The target is a DUF3263 domain-containing protein from Pseudolysinimonas, possibly a single domain of it.

Target sequence: MSTPHPAEPPSTELDETELRLLAFERAWADRVGNREAAIRAEFGVSSARYYQMLYTLIDSPIAVRHDPLLVRRLQRLRDSRRRARARPFTSNTQDVND

Starting minibinder sequence: SEAEERAEKIDDGVEIVMDYANGIIKSPEELRALLGKVDPEQAKKLDALGVEFTAKAKAEGLTLPEVFKKNMDEALDKIFNN

The two are predicted to dock like this:
């Protein structure tokens, strides 16, 4: 008989995996290389699963409070990509950073 | 580099599927078009998944975005993994 896990306060603090996601993003910010391999080595998951977890995390108010500069930067990069995808075709759209 | 380009395509594609599941992208036609712009192979995998998910939506009385949201692990696996 297994003992049930108490999972009741998920919205008060980041869990260990969430903290590792932010740490990985912090460390990767200016690196190049095989990101898929690094994600697999660190988390044991596909890149797709990693991005799902990351994008769920950065919308969390707890994540914003924990590391606002990193999380706001990640949100702005995502929002910039969303806007670029929604824009009608134009010649020479304004350059977006990474 | 080829590795950076591949990572960017998966990043973009996952974001698009999540945006569809969350209602930011409104139609399956738009979802397919956006994935195809990122990577035609992602759009092809979406086509195969779409048959299954449309049937699931009908069987469960859900909208298609709700099926994607409920089955996100399967969707991401089938579109972006092999």

All structures and outcomes described here come from model predictions, not from experiments.

## Variant 1: I10->A

Binder I10, on helix 1, rests against target S47, A48 and Y51. With alanine in its place, the variant is predicted to bind far more weakly, and the model cannot place it reliably on the target. A lone methyl group probably leaves too much of this patch uncovered. The starting sequence remains the working design.

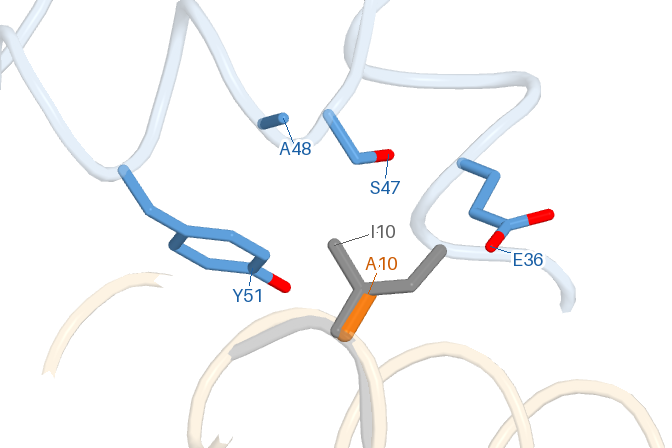
I10->A laid onto the earlier pose near target S47, A48 and Y51, with the old side chain gray, the new one orange and target residues blue. Here and below, any dashes link polar atoms that lie close in one sampled model; some don't hold up in repeat predictions, and the text doesn't count them.

## Variant 2: A3->Y and A7->F

On binder helix 1, A3 lies against target N34, while A7 only grazes target R35, E36 and Y51. The variant is inferior by the score and is set aside. Y3 now brushes target R73 and F7 meets target R81, quite different partners from before. This suggests that one or both rings push the binder into another pose.

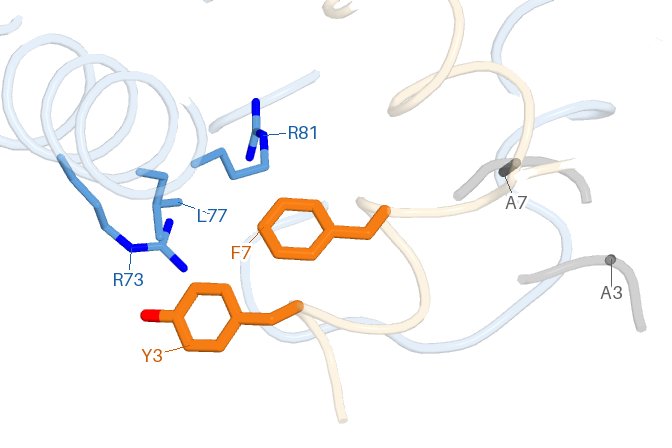
A3->Y and A7->F near target R73, L77 and R81, with the old binder laid onto the new pose.

## Variant 3: E15->K and D19->F

Both acids are on binder helix 1. E15 lies against target Y55 and R78 and forms salt bridges with R81 and R85, while D19 pairs with target R82 and R85. Predicted binding is much weaker, with no dependable pose, so neither substitution is kept. Removing two negative charges and adding a positive one probably suits this arginine cluster poorly.

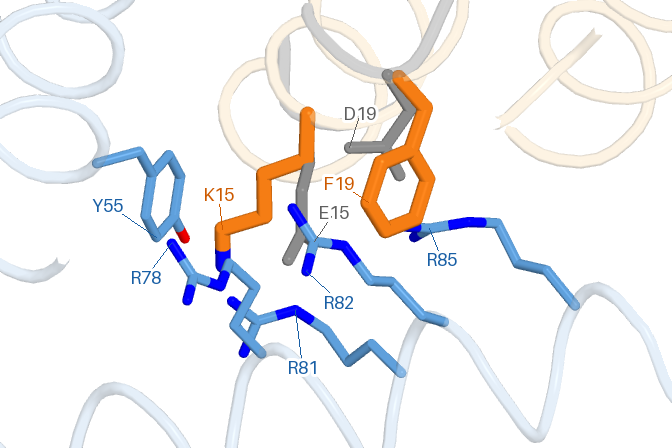
E15->K and D19->F laid onto the earlier pose beside target Y55, R78, R81, R82 and R85.

## Variant 4: E15->M and F80->I

Binder E15, with its salt bridges to target R81 and R85, is replaced again, together with F80, which touches target A48 from helix 4. This variant is far superior by the score and becomes the working design.

M15 gives up the salt bridges and lies along target Y55, R78 and R81. I80 still touches target A48, although binder L76 loses that contact. Methionine may suit the surface formed by a tyrosine ring and the hydrocarbon stems of arginines, but the gain could come from either substitution.

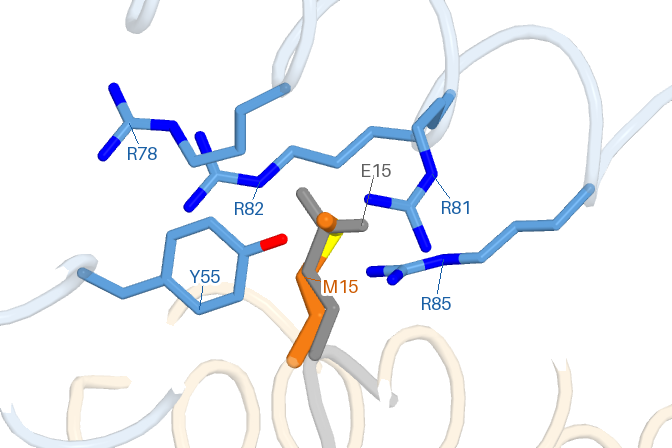
E15->M with target Y55, R78, R81, R82 and R85.

## Variant 5: D73->E

D73, on binder helix 4, forms a salt bridge with target R49 and a hydrogen bond to target Q52. Lengthening it to glutamate gives tighter predicted binding, and E73 joins the working design. The hydrogen bond goes, but the salt bridge stays and the side chain now also rests against R49. The extra methylene may allow a closer fit along the arginine.

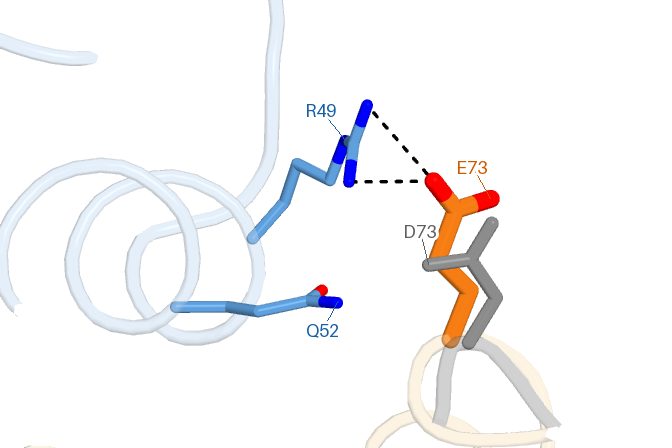
D73->E with target R49 and Q52.

## Variant 6: M18->L and L34->I

M18 on binder helix 1 spans target Q52 and Y55, and L34 on helix 2 leans on target R85. The pair of substitutions proves far inferior by the score and is dropped. L18 keeps Y55 but no longer reaches Q52, while I34 hardly meets R85. Both new residues are still hydrophobic, so side-chain shape is the likely problem.

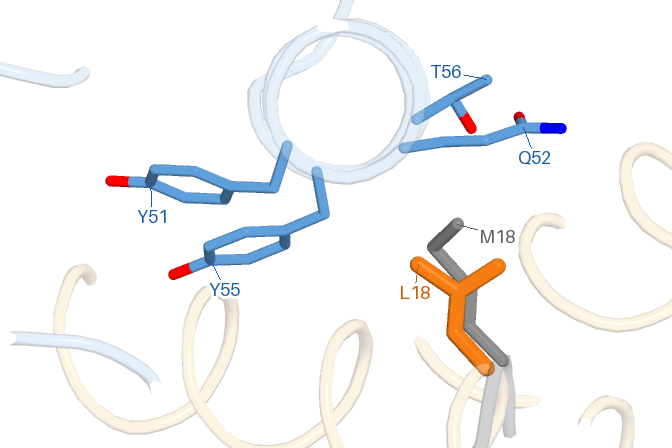
M18->L with target Y51, Q52, Y55 and T56.

## Variant 7: M15->D and K37->D

Binder M15 covers target Y55, R78 and R81, whereas K37 on helix 2 only skims target R85. The variant is predicted to bind much more weakly, has no reliable pose and is discarded. Added negative charge is evidently not enough near these arginines. Aspartate may be too short to cover the surface that glutamate and methionine both reach from position 15, though K37->D could also contribute.

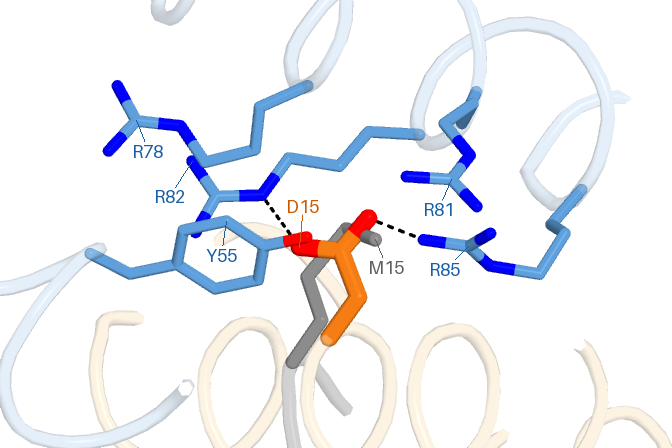
M15->D with target Y55, R78, R81, R82 and R85.

## Variant 8: A7->L and D11->E

On binder helix 1, A7 makes only glancing contact with target Y51. D11 touches target Y51 and R81, with a hydrogen bond to Y55 and a salt bridge to R81. By the score the variant is superior, and both substitutions enter the working design.

L7 settles against target R35, E36 and Y51. E11 keeps the aspartate's interactions and adds packing against Y55. Elsewhere, binder I24 gains target R82 and binder I10 loses target Y51. Both longer side chains plausibly fill space around the target tyrosines, but their contributions cannot be separated.

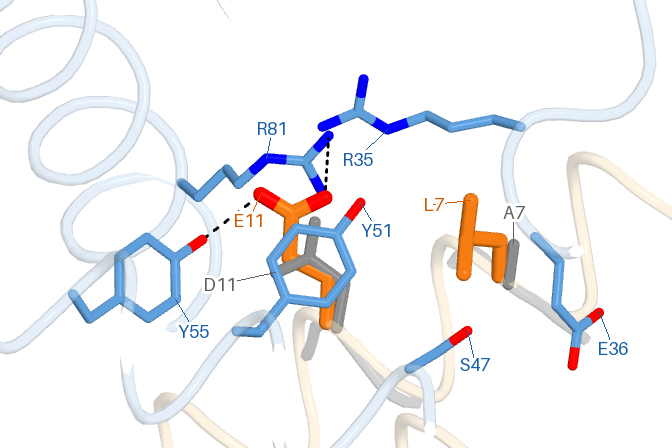
A7->L and D11->E with target R35, E36, Y51, Y55 and R81.

## Variant 9: K26->S and E60->Q

Binder K26 is in a loop and E60 is on helix 3, and neither has a lasting contact with the target. Predicted binding is essentially unchanged, so the working design stands. The new residues also stay clear of the target, which probably explains the indifference. A new salt bridge between binder D12 and target R85 brings no evident benefit.

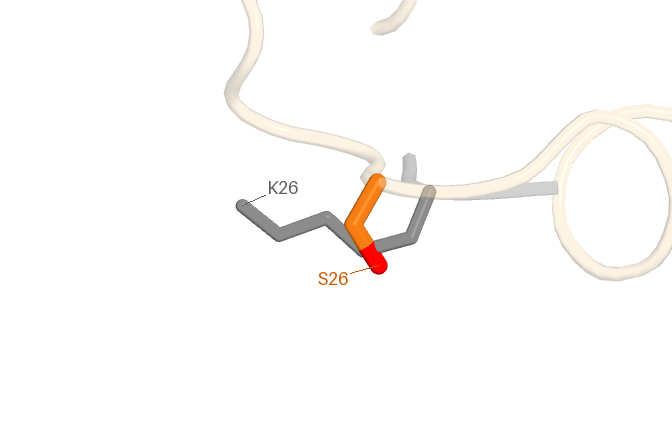
K26->S, with no target residue close enough to be drawn.

## Variant 10: V17->L and N81->D

V17 on binder helix 1 makes no regular target contact, while N81 on helix 4 hydrogen-bonds to S46 in a target loop. The variant is about level by the score and is not adopted. L17 remains out of contact, D81 preserves the hydrogen bond, and binder L76 regains target A48. The serine appears to accept either an amide or a carboxylate partner.

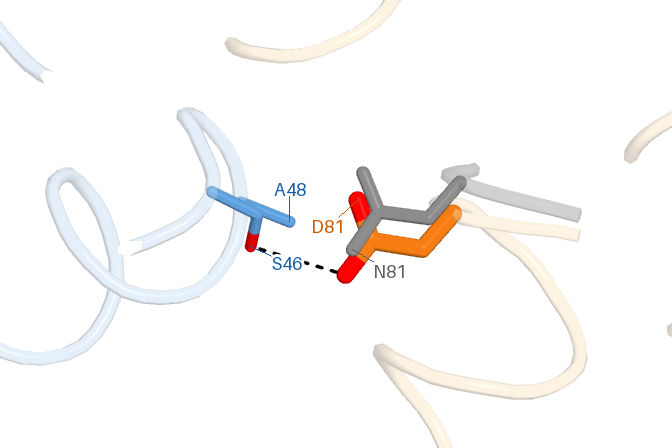
N81->D with target S46 and A48.

## Variant 11: N81->H

Binder N81, the hydrogen-bond partner of target S46, now changes alone. Histidine leaves predicted binding about the same, and N81 stays. H81 merely brushes target S46 and A48, while binder E8 picks up a backbone hydrogen bond with target R81. The bond to S46 therefore looks dispensable, unless the new one offsets its loss.

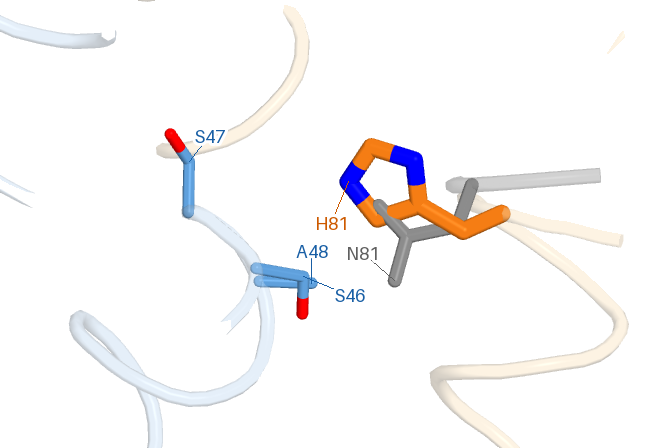
N81->H with target S46, S47 and A48.

## Variant 12: I10->V and L34->I

Binder I10 sits against target S47 and A48, and binder L34 against target R85. The score shows no real difference, and the working design is retained. V10 holds both contacts, suggesting that valine supplies the bulk that alanine lacks. I34 again barely reaches R85. Its apparent tolerance here points to M18->L as the likelier cause of the loss in variant 6.

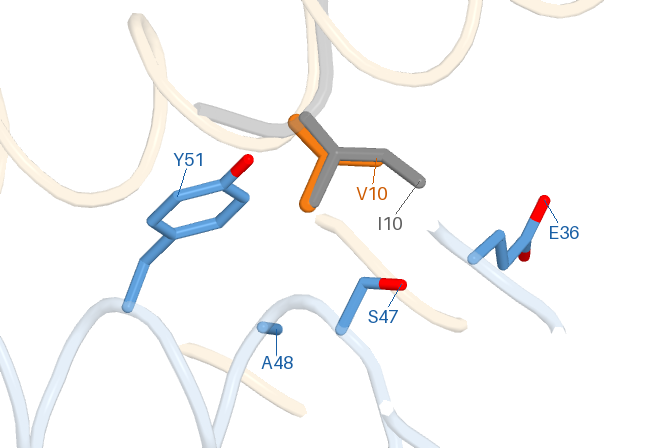
I10->V with target E36, S47, A48 and Y51.

## Variant 13: L7->M and I25->Y

Binder L7 contacts target R35, E36 and Y51, and the binder loop residue I25 lightly touches target R85. Weaker binding is predicted, so the variant is rejected.

M7 keeps all of leucine's partners and adds target S47, and binder D12 gains a salt bridge to target R85. However, Y25 has no stable target contact, and neighboring I24 loses target R82. A disturbed loop or the greater flexibility of methionine could be responsible, but the contacts do not settle which.

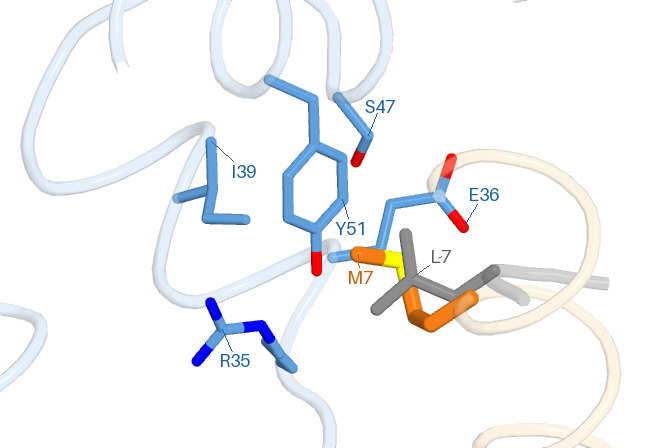
L7->M with target R35, E36, S47 and Y51.

## Variant 14: E8->Q and I10->F

On binder helix 1, E8 just grazes target R81, while I10 fits against target S47 and A48. The result is far inferior by the score and is not carried forward. Q8 rests on R81, but F10 loses A48 and only skims target E36 and S47. The ring probably fits poorly where isoleucine and valine both sit well, although the lost charge at position 8 may add to the cost.

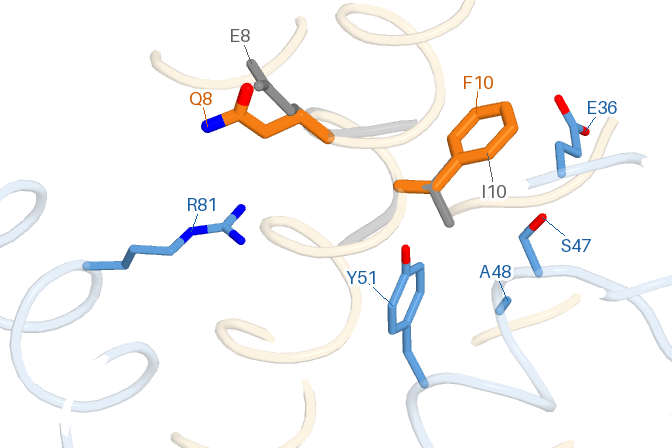
E8->Q and I10->F with target E36, S47, A48, Y51 and R81.

## Variant 15: E11->I and I16->E

Binder E11 lies against target Y51, Y55 and R81, hydrogen-bonding to Y55 and pairing its charge with R81. I16, also on helix 1, touches target R85. The variant is predicted to bind more weakly and is left behind.

I11 keeps the packing but neither polar interaction, and binder L7 loses target Y51. E16 adds a salt bridge to target R85, which binder M15 now also touches. These gains seem not to make up for removing the carboxylate at position 11.

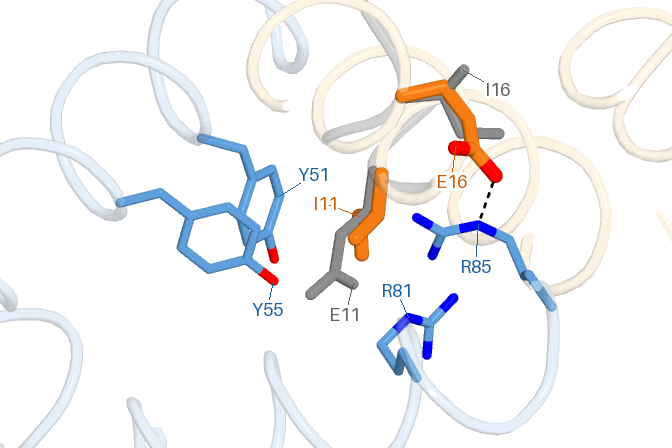
E11->I and I16->E with target Y51, Y55, R81 and R85.

## Variant 16: E11->L and V14->K

Binder E11, the polar partner of target Y55 and R81, changes along with V14, which nestles among target A48, Y51 and Q52 one helical turn away. Predicted binding falls sharply and no trustworthy pose emerges, so both original residues stay. Leucine cannot form the glutamate's polar bonds, and lysine brings a long, charged chain into a compact site. Either could be damaging.

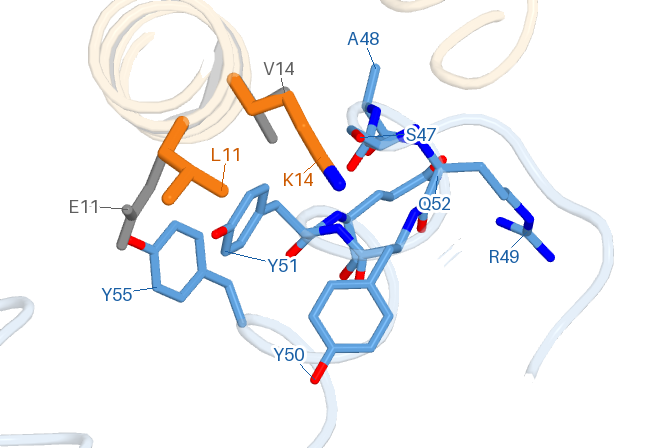
E11->L and V14->K laid onto the earlier pose near target A48, Y51, Q52 and Y55.

## Variant 17: E8->D and E73->D

Binder E8 is in marginal contact with target R81, and binder E73 now rests on target R49 without a salt bridge. Shortening both acids yields a comparable score, and the working design is unchanged.

D8 forms a salt bridge and a backbone hydrogen bond with R81. D73 recovers its salt bridge to R49 and hydrogen bond to target Q52, and binder K37 bonds to the backbone of target R85. D8 may offset the reversal of variant 5, or glutamate's advantage at position 73 may have faded in this background.

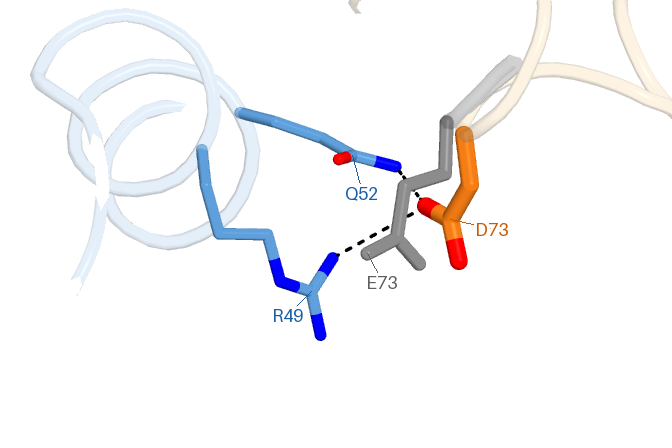
E73->D with target R49 and Q52.

## Variant 18: V14->H

Binder V14, surrounded by target A48, Y51 and Q52, is replaced on its own. The variant is far inferior by the score, cannot be placed with confidence and is dropped. Histidine is probably too large and polar for this spot. Because this substitution is isolated, it supports the idea that V14->K also hurts variant 16.

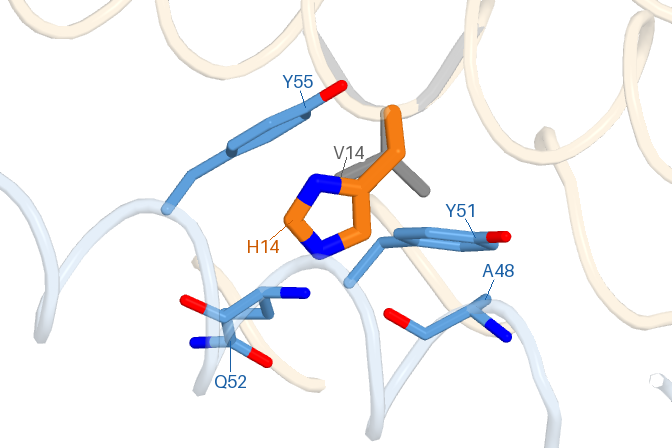
V14->H laid onto the earlier pose near target A48, Y51, Q52 and Y55.

## The final design

The best design overall is variant 8, which carries A7->L, D11->E, E15->M, D73->E and F80->I. It is predicted to bind far more tightly than the starting design, and its interface is modelled with confidence.

Final sequence: SEAEERLEKIEDGVMIVMDYANGIIKSPEELRALLGKVDPEQAKKLDALGVEFTAKAKAEGLTLPEVFKKNMEEALDKIINN

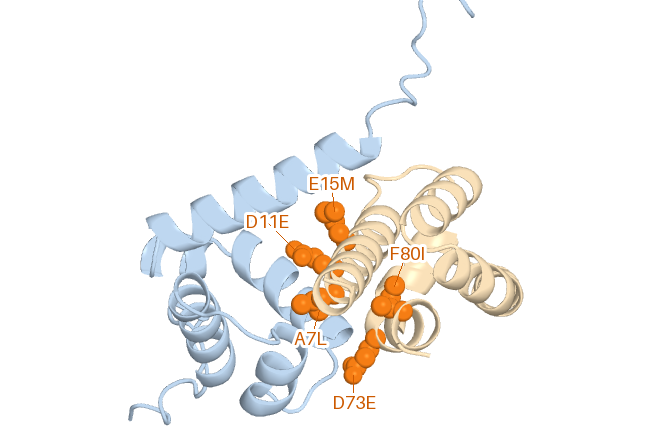
The final complex, with the target pale blue, the binder pale orange and side chains that differ from the start shown as orange spheres.

## What the target wants

The predictions favor a binder whose first helix lays well-fitted hydrophobic side chains along target S47, A48, Y51, Q52 and Y55. Binder position 10 suits isoleucine or valine, and position 14 suits compact valine. Methionine at 18 reaches both target Q52 and Y55. Leucine at 7 and methionine at 15 extend this strip toward target R35 and R78, although each arrives with a second substitution.

Acids appear most useful in particular places. The favored design has glutamate at binder position 11 bridging target Y55 and R81, D12 and D19 meeting the target's R81, R82 and R85 cluster, and an acid at 73 facing target R49. Binder M72, L76 and I80 add hydrophobic support at target Q52 and A48, while positions 17, 26, 60 and 81 seem tolerant of the changes tried.

The clearest things to avoid are alanine at binder position 10 and histidine at 14. Paired substitutions also argue, less directly, against aromatic rings at 3, 7, 10 and 19, lysine at 14 or 15, aspartate at 15, leucine at 18 and a nonpolar residue at 11. Extra salt bridges do not reliably improve predicted binding, so side-chain fit along helix 1 deserves attention first.